# A minibinder against a transcriptional repressor

An arginine projects from a helix of the target, a transcriptional repressor, with a positive charge at its tip and small nonpolar residues nearby. A 76-residue minibinder approaches this mixed surface with two helices and the loop between them. All structures and binding effects described here come from a prediction model, not from experiment.

Target sequence: MEEKSEICILEKKGVKPTANRILVLRALLAAARPVSLPELEEVLERMDKSSIFRVLGLFLEHRVVHTIDDGSGALKYELCDGETACSVDDMHIHFHCEACRRTYCFKTLHIPSIVLPEGFVMQSVNYVVKGLCPDCASKRMDE

Starting binder: SDEDEIAEFFESLDNAIKAYRRGELTKREFRILLRGERDILKEKAEESDSEAFEEAFKEYDEIYRRIMRYLDREEQ

Here is the predicted structure of the unmutated complex.
């Protein structure tokens, strides 16, 4: 039985499937990493920016995606996994390559423990490492 | 407004048709999307007692049936 599909993913999140919503979700799945609105615009050539933005807003509301501030100046969007605690936040380490500007999610790496002063309640942490990805590091060493 | 809401149904229909013709949607996805939109519009027409929604559903349903007949022949 063929059943996985973007339609099934949207319905499980309470999102009514439409052509635009399927196409945006498919682009997010294909990227397999956090992506910015400009990056989605490049992939979804025939969909205008406002339509993509409206779909992303709906996806945020229904926890299809969450946002990541990687310090690059543009918010990035990442698919929520069913096991990810969106209300407690994204607890993954992200890596931003300053050469190619891609952001990677390292889901298996541990975020260091943080002890906050008395009275402060941690709701989320944004742990971003900046540097060079393997491809870009290789290019710099070959110079 | 009702007019804005009705326009969204036909915009969604147009987007789905274009995406299907470009090969961005499978035939199965296209059928499911159109059927779902049609059913929602039918419910709104029945619940609202609005002439605008009744006319919109009649128009949508006519286009829907033509598309489904086209898709059925393609599978032959």
């Amino acid at each position: 039985m063929e059943e996985k599909s973007e339609i099934c993913i949207l319905e499980k999140k309470g999102v009514k499937p439409t052509a635009n919503r399927i196409l945006v979700l498919r682009a997010l799945l294909a990227a397999a990493r956090p992506v910015s609105l400009p990056e989605l615009e490049e992939v979804l050539e025939r969909m205008d920016k406002s339509s993509i933005f409206r779909v992303l807003g709906l996806f945020l509301e229904h926890r299809v995606v969450h946002t990541i501030d990687d310090g690059s100046g543009a918010l990035k969007y990442e698919l929520c996994d069913g096991e990810t605690a969106c209300s407690v936040d994204d607890m993954h380490i992200h890596f931003h390559c300053e050469a190619c500007r891609r952001t990677y999610c390292f889901k298996t790496l541990h975020i260091p423990s943080i002890v906050l002063p008395e009275g402060f309640v941690m709701q989320s942490v944004n742990y971003v490492v900046k540097g060079l990805c393997p491809d870009c590091a290789s290019k710099r060493m070959d110079e | 407004s009702d007019e804005d809401e009705i326009a969204e149904f036909f915009e969604s229909l147009d987007n789905a048709i274009k995406a299907y013709r470009r090969g961005e949607l499978t035939k199965r996805e296209f059928r499911i999307l159109l059927r779902g939109e049609r059913d929602i519009l039918k419910e709104k027409a029945e619940e609202s007692d609005s002439e605008a929604f009744e006319e919109a559903f009649k128009e949508y349903d006519e286009i829907y049936r033509r598309i489904m007949r086209y898709l059925d022949r393609e599978e032959q």

Each design is made from the baseline, the best binder so far, and compared with it.

## Helix 2 and the target surface from I7 to R26

The first design makes the change E29R. Binder E29 forms a salt bridge with that arginine, target R26, and rests against target I7, close to the like charge of E6. Were the binder to take on E29R, the predicted result would be a large loss of binding. No reliable complex emerges, probably because the reversed charge turns attraction to R26 into repulsion.

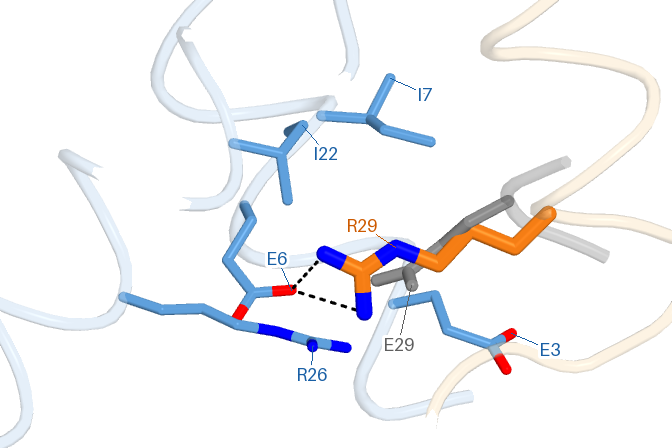
E29R near target E6, I7 and R26, with the old side chain gray, the new one orange and target residues blue. Throughout, dashed lines are the polar contacts of just the one model drawn; the description keeps to bonds found in a majority of the models.

L33H replaces a leucine that lies across target P17, T18, A19 and I22. After this change, the computed affinity is much lower, and the binder has no dependable placement. A rigid, polar ring may fit poorly on this largely nonpolar patch.

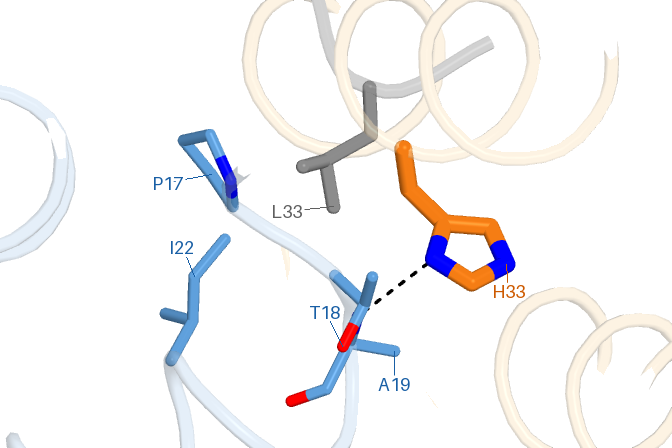
L33H beside target P17, T18, A19 and I22.

I32E alters a residue that leans on target I7. The modelled interaction loses much of its strength against the baseline, and the pose is uncertain. Trading a nonpolar contact for a charge may be more than this particular interface can absorb.

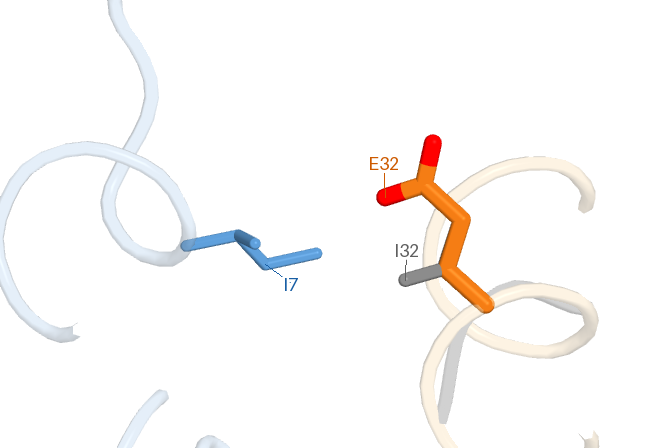
I32E beside target I7, with the variant laid onto the earlier pose.

The next design combines L33V, G36N and I40V. Binder L33 covers the patch just described, G36 has no steady partner, and I40 meets target K16. What the trio does to predicted binding is strengthen it, and all three changes enter the baseline. V33 contacts target T18, N36 grazes P17, and V40 stays on K16. Binder L25 gains target A19, while binder E37 loses its salt bridge to K16. Smaller side chains may let the helix settle better, but no single change can be credited.

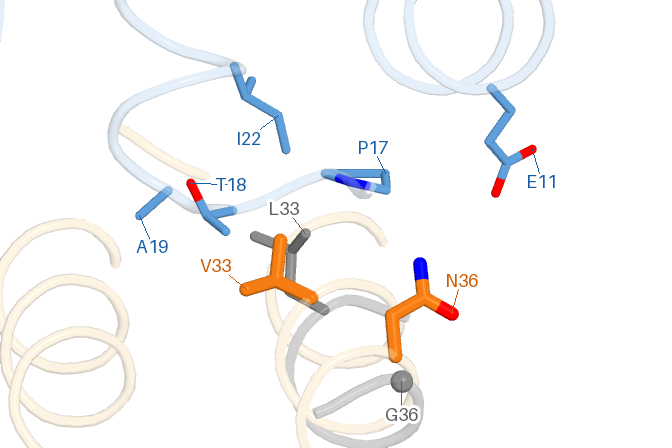
L33V and G36N near target P17, T18, A19 and I22.

## The face around target T18, A19 and L23

S12N, A16G and I32E come together. Binder S12 and A16 brush target T18 and A19 respectively, while I32 meets I7. Checked in silico, the set looks like a wash and is not kept. N12 rests on T18, G16 still brushes A19, E32 holds the I7 contact, and binder N36 settles against target P17. Glutamate at 32 is thus tolerable here, perhaps owing to the new baseline or to the accompanying changes.

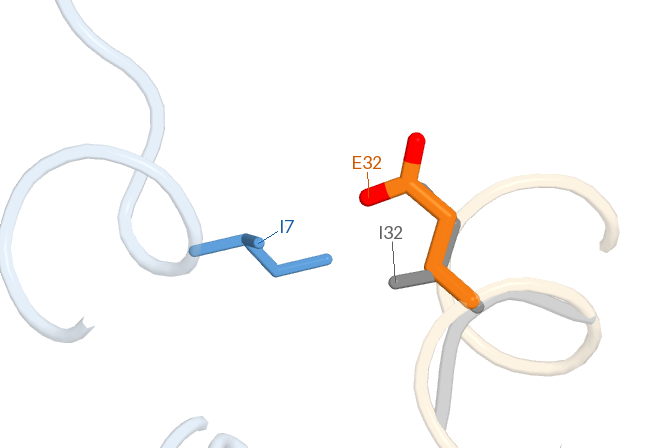
I32E next to target I7.

A19K lengthens a binder alanine that only skims target A19 and L23. Were the binder to adopt it, the expected result would be a large loss of binding. The lysine reaches L23, and binder N15 gains a hydrogen bond to target N20. The likely cost is a positive charge placed among nonpolar groups, with target R46 nearby.

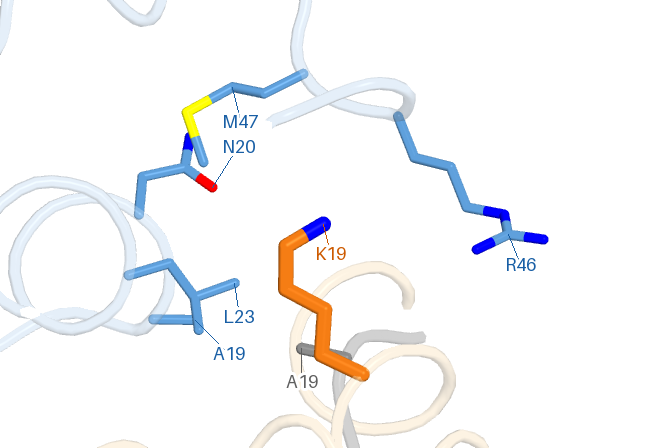
Binder change A19K amid target A19, N20, L23, R46 and M47.

Another design makes R22N, V33A and E37D. Binder R22 lies against target R46 despite their like charges, V33 contacts T18, and E37 grazes it. After these changes, predicted affinity is lower. The pose shifts: N22 hardly reaches R46, A33 meets target A19, and D37 touches T18 and hydrogen-bonds to the A19 backbone. Binder E8 and E11 gain polar partners, but binder L25 leaves target A19 and I22. The contacts do not single out a cause.

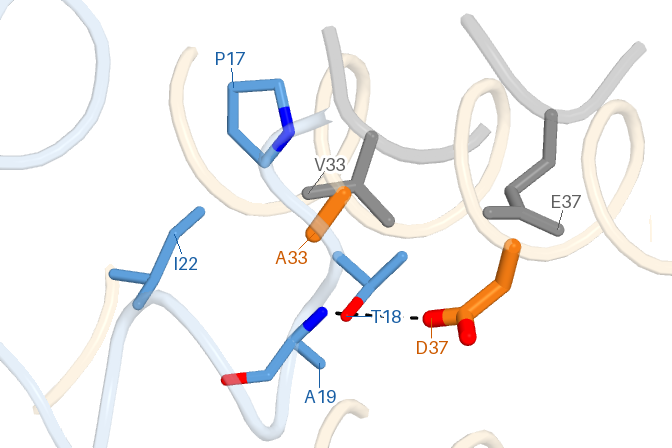
V33A and E37D near target P17, T18, A19 and I22.

## The binder's loop and its flanking helices

E24Q neutralizes a loop residue whose backbone hydrogen-bonds to target R26. The variant keeps about the strength of the baseline in the model and is not carried forward. Q24 retains the bond and adds contact with target L23. In this pose the charge appears dispensable, as suits a bond made through the backbone.

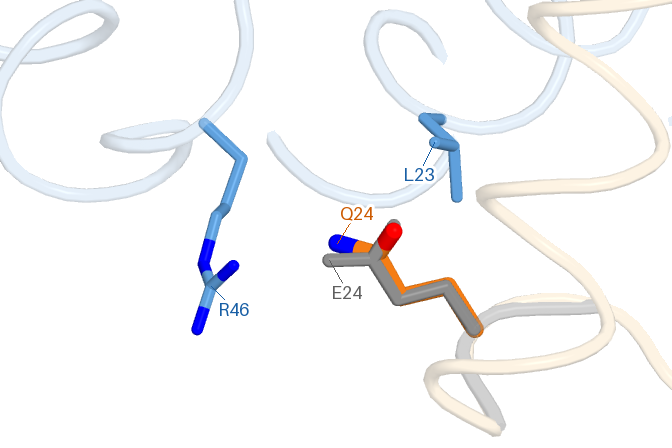
E24Q near target L23 and R46.

E11Q, S12H and L25A follow. Binder E11 has no steady contact, S12 brushes target T18, and L25 sits on target A19 and I22. What they do to computed binding is weaken it severely, leaving no trustworthy pose. Lost nonpolar contact at 25 and crowding at 12 are both plausible, and cannot be told apart.

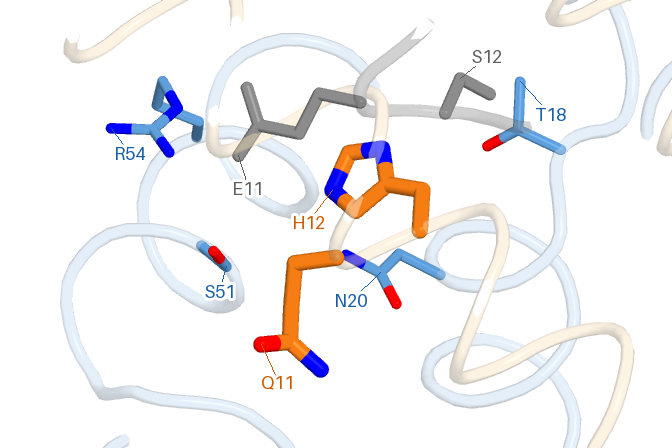
S12H and E11Q near target T18, N20, S51 and R54.

The next set is L25F, I32L and V40R. The old residues touch target A19 and I22, target I7, and target K16, respectively. Checked by computation, it looks like a major downgrade. F25 extends to target L23 and R26, L32 keeps I7, and R40 stays on K16 but nears the like charge of target R21. The binder shifts, gaining polar bonds along helix 1 while its R22 and E29 lose their hold on target R46 and I7. Bulk or repulsion could be responsible, and the extra contacts do not compensate.

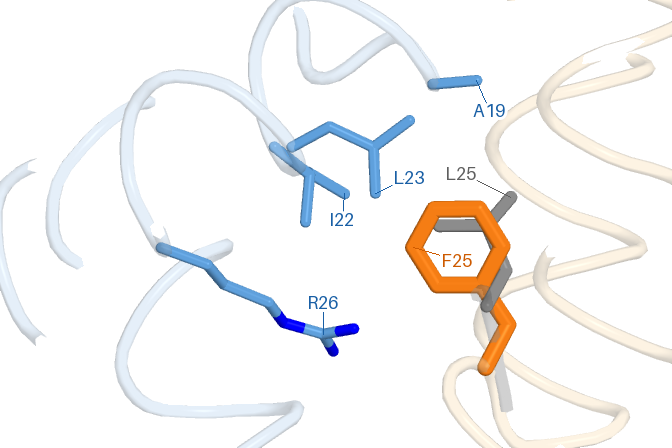
L25F against target A19, I22, L23 and R26.

A16S, V33R and E37R replace binder residues that graze target A19, rest on T18 and graze T18, respectively. Were the binder to take on all three, the predicted result would be a steep loss of binding. No convincing pose forms. Two long, positive side chains probably suit neither the close fit nor the target's own positive charges.

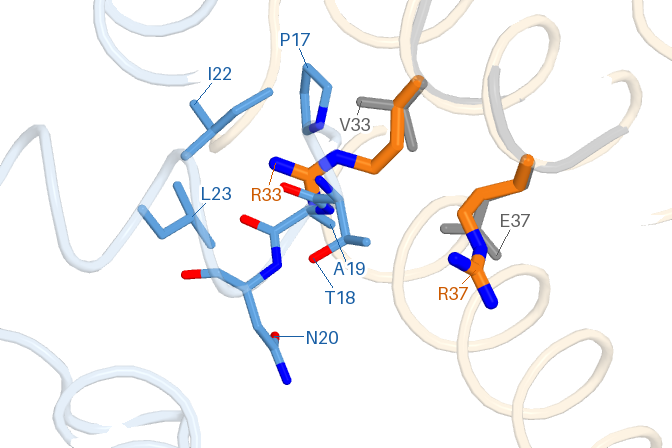
V33R and E37R near target P17, T18, A19 and I22, with the variant laid onto the earlier pose.

V40W enlarges the residue resting on target K16. After the change, modelled affinity is about the same, so valine stays. Tryptophan meets the same lysine, which suggests an edge position with room for bulk but little reward for it.

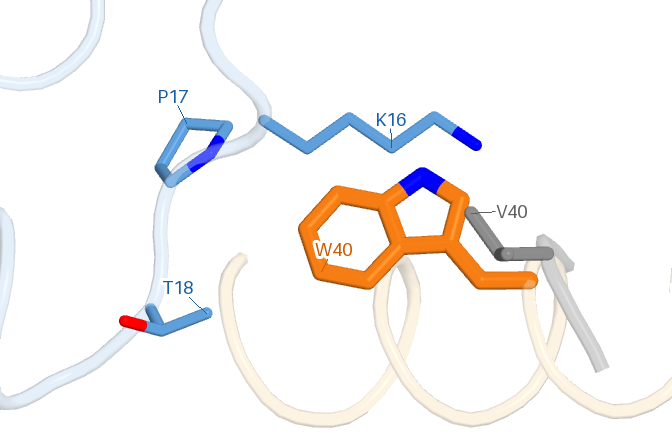
V40W beside target K16, P17 and T18.

E29G, E37W and V40E are tried together. Binder E29 pairs with target R26 and touches I7 near E6, E37 skims T18, and V40 meets K16. The predicted interaction falls far below the baseline, with no reliable placement. Glycine removes the salt bridge and may loosen the helix. That agrees with E29R, although the other changes may contribute.

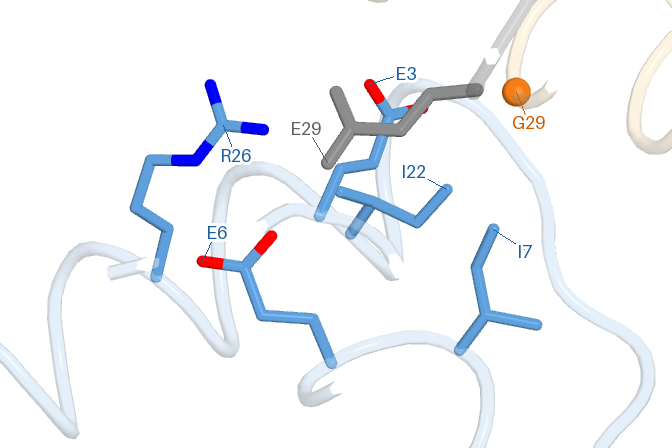
E29G near target E6, I7, I22 and R26.

## Helix 1, the loop and the target's arginines

E11R reverses the charge of a binder residue with no steady target contact. What it does to predicted binding is leave it essentially as is, and it is not adopted. The arginine finds no partner either, which probably explains the indifference.

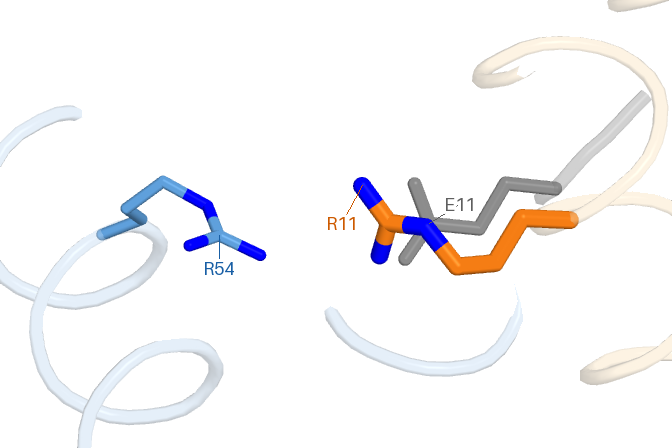
E11R in the vicinity of target R54.

A19M returns to the binder alanine that skims target A19 and L23. Checked in silico, it looks like an upgrade, and it becomes the baseline. Methionine lies against target A19, I22 and L23, and the pose shifts. Binder E5 gains a salt bridge to target R54, and binder E8 a hydrogen bond to S50. Binder L25 gives up target A19 and I22, and R22 eases off target R46. Methionine and lysine have similar reach, so the contrast suggests that this patch favors a long side chain without a charge.

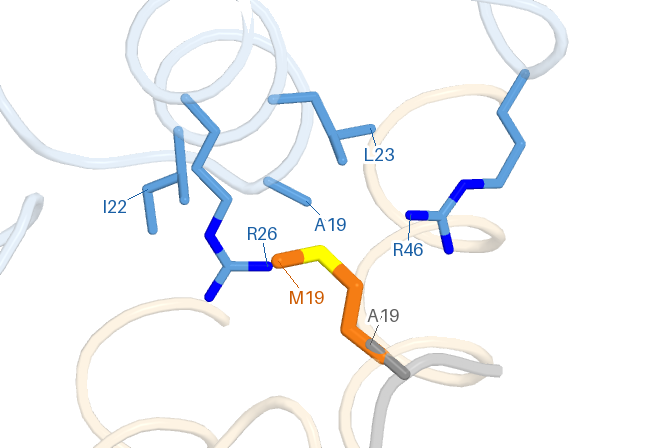
Binder change A19M against target A19, I22, L23 and R26, with the old binder laid onto the new pose.

E24L changes a residue that now forms salt bridges with target R26 and R46, besides its backbone bond to R26. Were the binder to take on leucine here, the expected result would be a large loss of binding. Only the backbone bond survives, and the pose moves: binder L25 returns to target A19 and I22, while binder E5 and E8 lose R54 and S50. Since E24Q is tolerated in the earlier pose, the charge may matter only once it has partners, or leucine may simply be too nonpolar here.

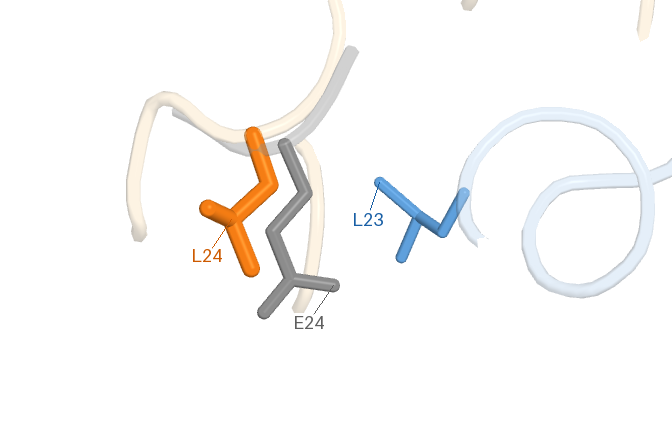
E24L near target L23, with the old binder laid onto the new pose.

D4A, E5L and K18R come as a group. Binder D4 has no steady contact, E5 forms a salt bridge with target R54, and K18 brushes target R46. After these changes, computed affinity is about the same, and the baseline stands. A4 remains free, L5 lies along R54, and R18 meets R46 despite their like charges. Binder E24 loses its bridge to R46 and binder R22 no longer sits close to that charge, so gains and losses may cancel.

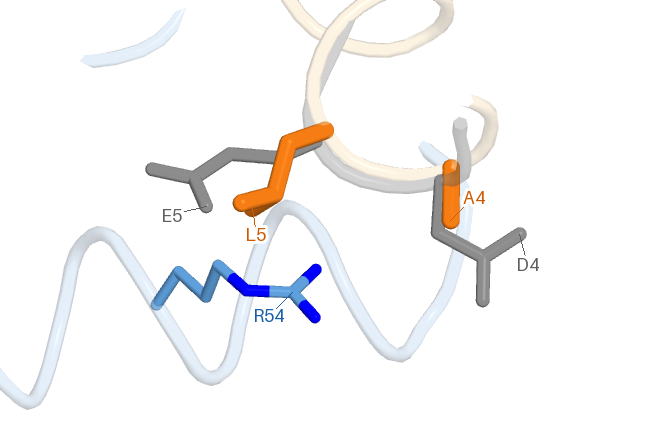
E5L and D4A near target R54.

Another design pairs D4A and K18R with E11N. Binder D4 is free and K18 brushes target R46, while E11 now touches target M47 and hydrogen-bonds to N20, S51 and the D48 backbone. The variant keeps roughly the predicted strength of the baseline and is not retained. A4 is again free and R18 meets R46, while N11 bonds to N20 and the R46 backbone. Binder E5 and E24 lose their bridges to R54 and R46, and binder N15 its bond to the R46 backbone. This polar network seems able to rearrange at little cost.

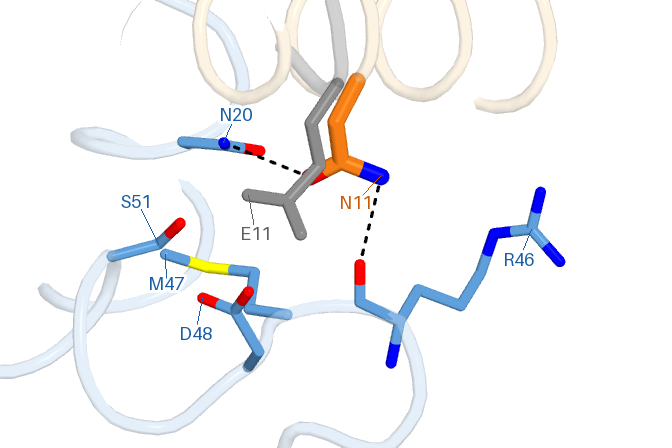
E11N among target N20, R46, M47, D48 and S51.

## The interface as a whole

The best design carries A19M, L33V, G36N and I40V. It has a confidently modelled interface and is predicted to bind far better than the start.

Final binder: SDEDEIAEFFESLDNAIKMYRRGELTKREFRIVLRNERDVLKEKAEESDSEAFEEAFKEYDEIYRRIMRYLDREEQ

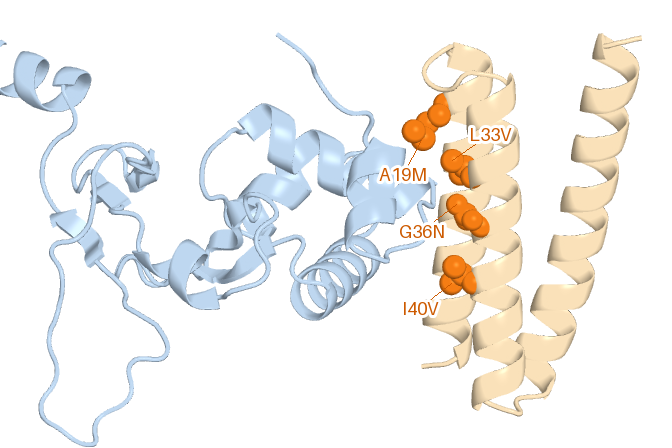
The final complex, with the target pale blue, the binder pale orange and side chains that differ from the start as orange spheres.

The predictions favor a nonpolar center with an acidic rim. Binder position 19 suits a long, uncharged side chain over target A19, I22 and L23, and position 33 a compact nonpolar one against T18 and A19. Glutamate is favored at 24, between target R26 and R46, and at 29, although the final pose shows E29 only against I7.

Along helix 1, binder E5 and E8 pair with target R54, while E11, S12 and N15 hydrogen-bond around target N20. Along helix 2, binder N36 and E37 bond to the target backbone, and V40 and E43 meet K16. Positions 5, 11 and 40 appear to allow some variety.

The predictions argue against positive charge at binder positions 19 and 29, histidine at 33 and leucine at 24, and more tentatively against arginines at 33 and 37.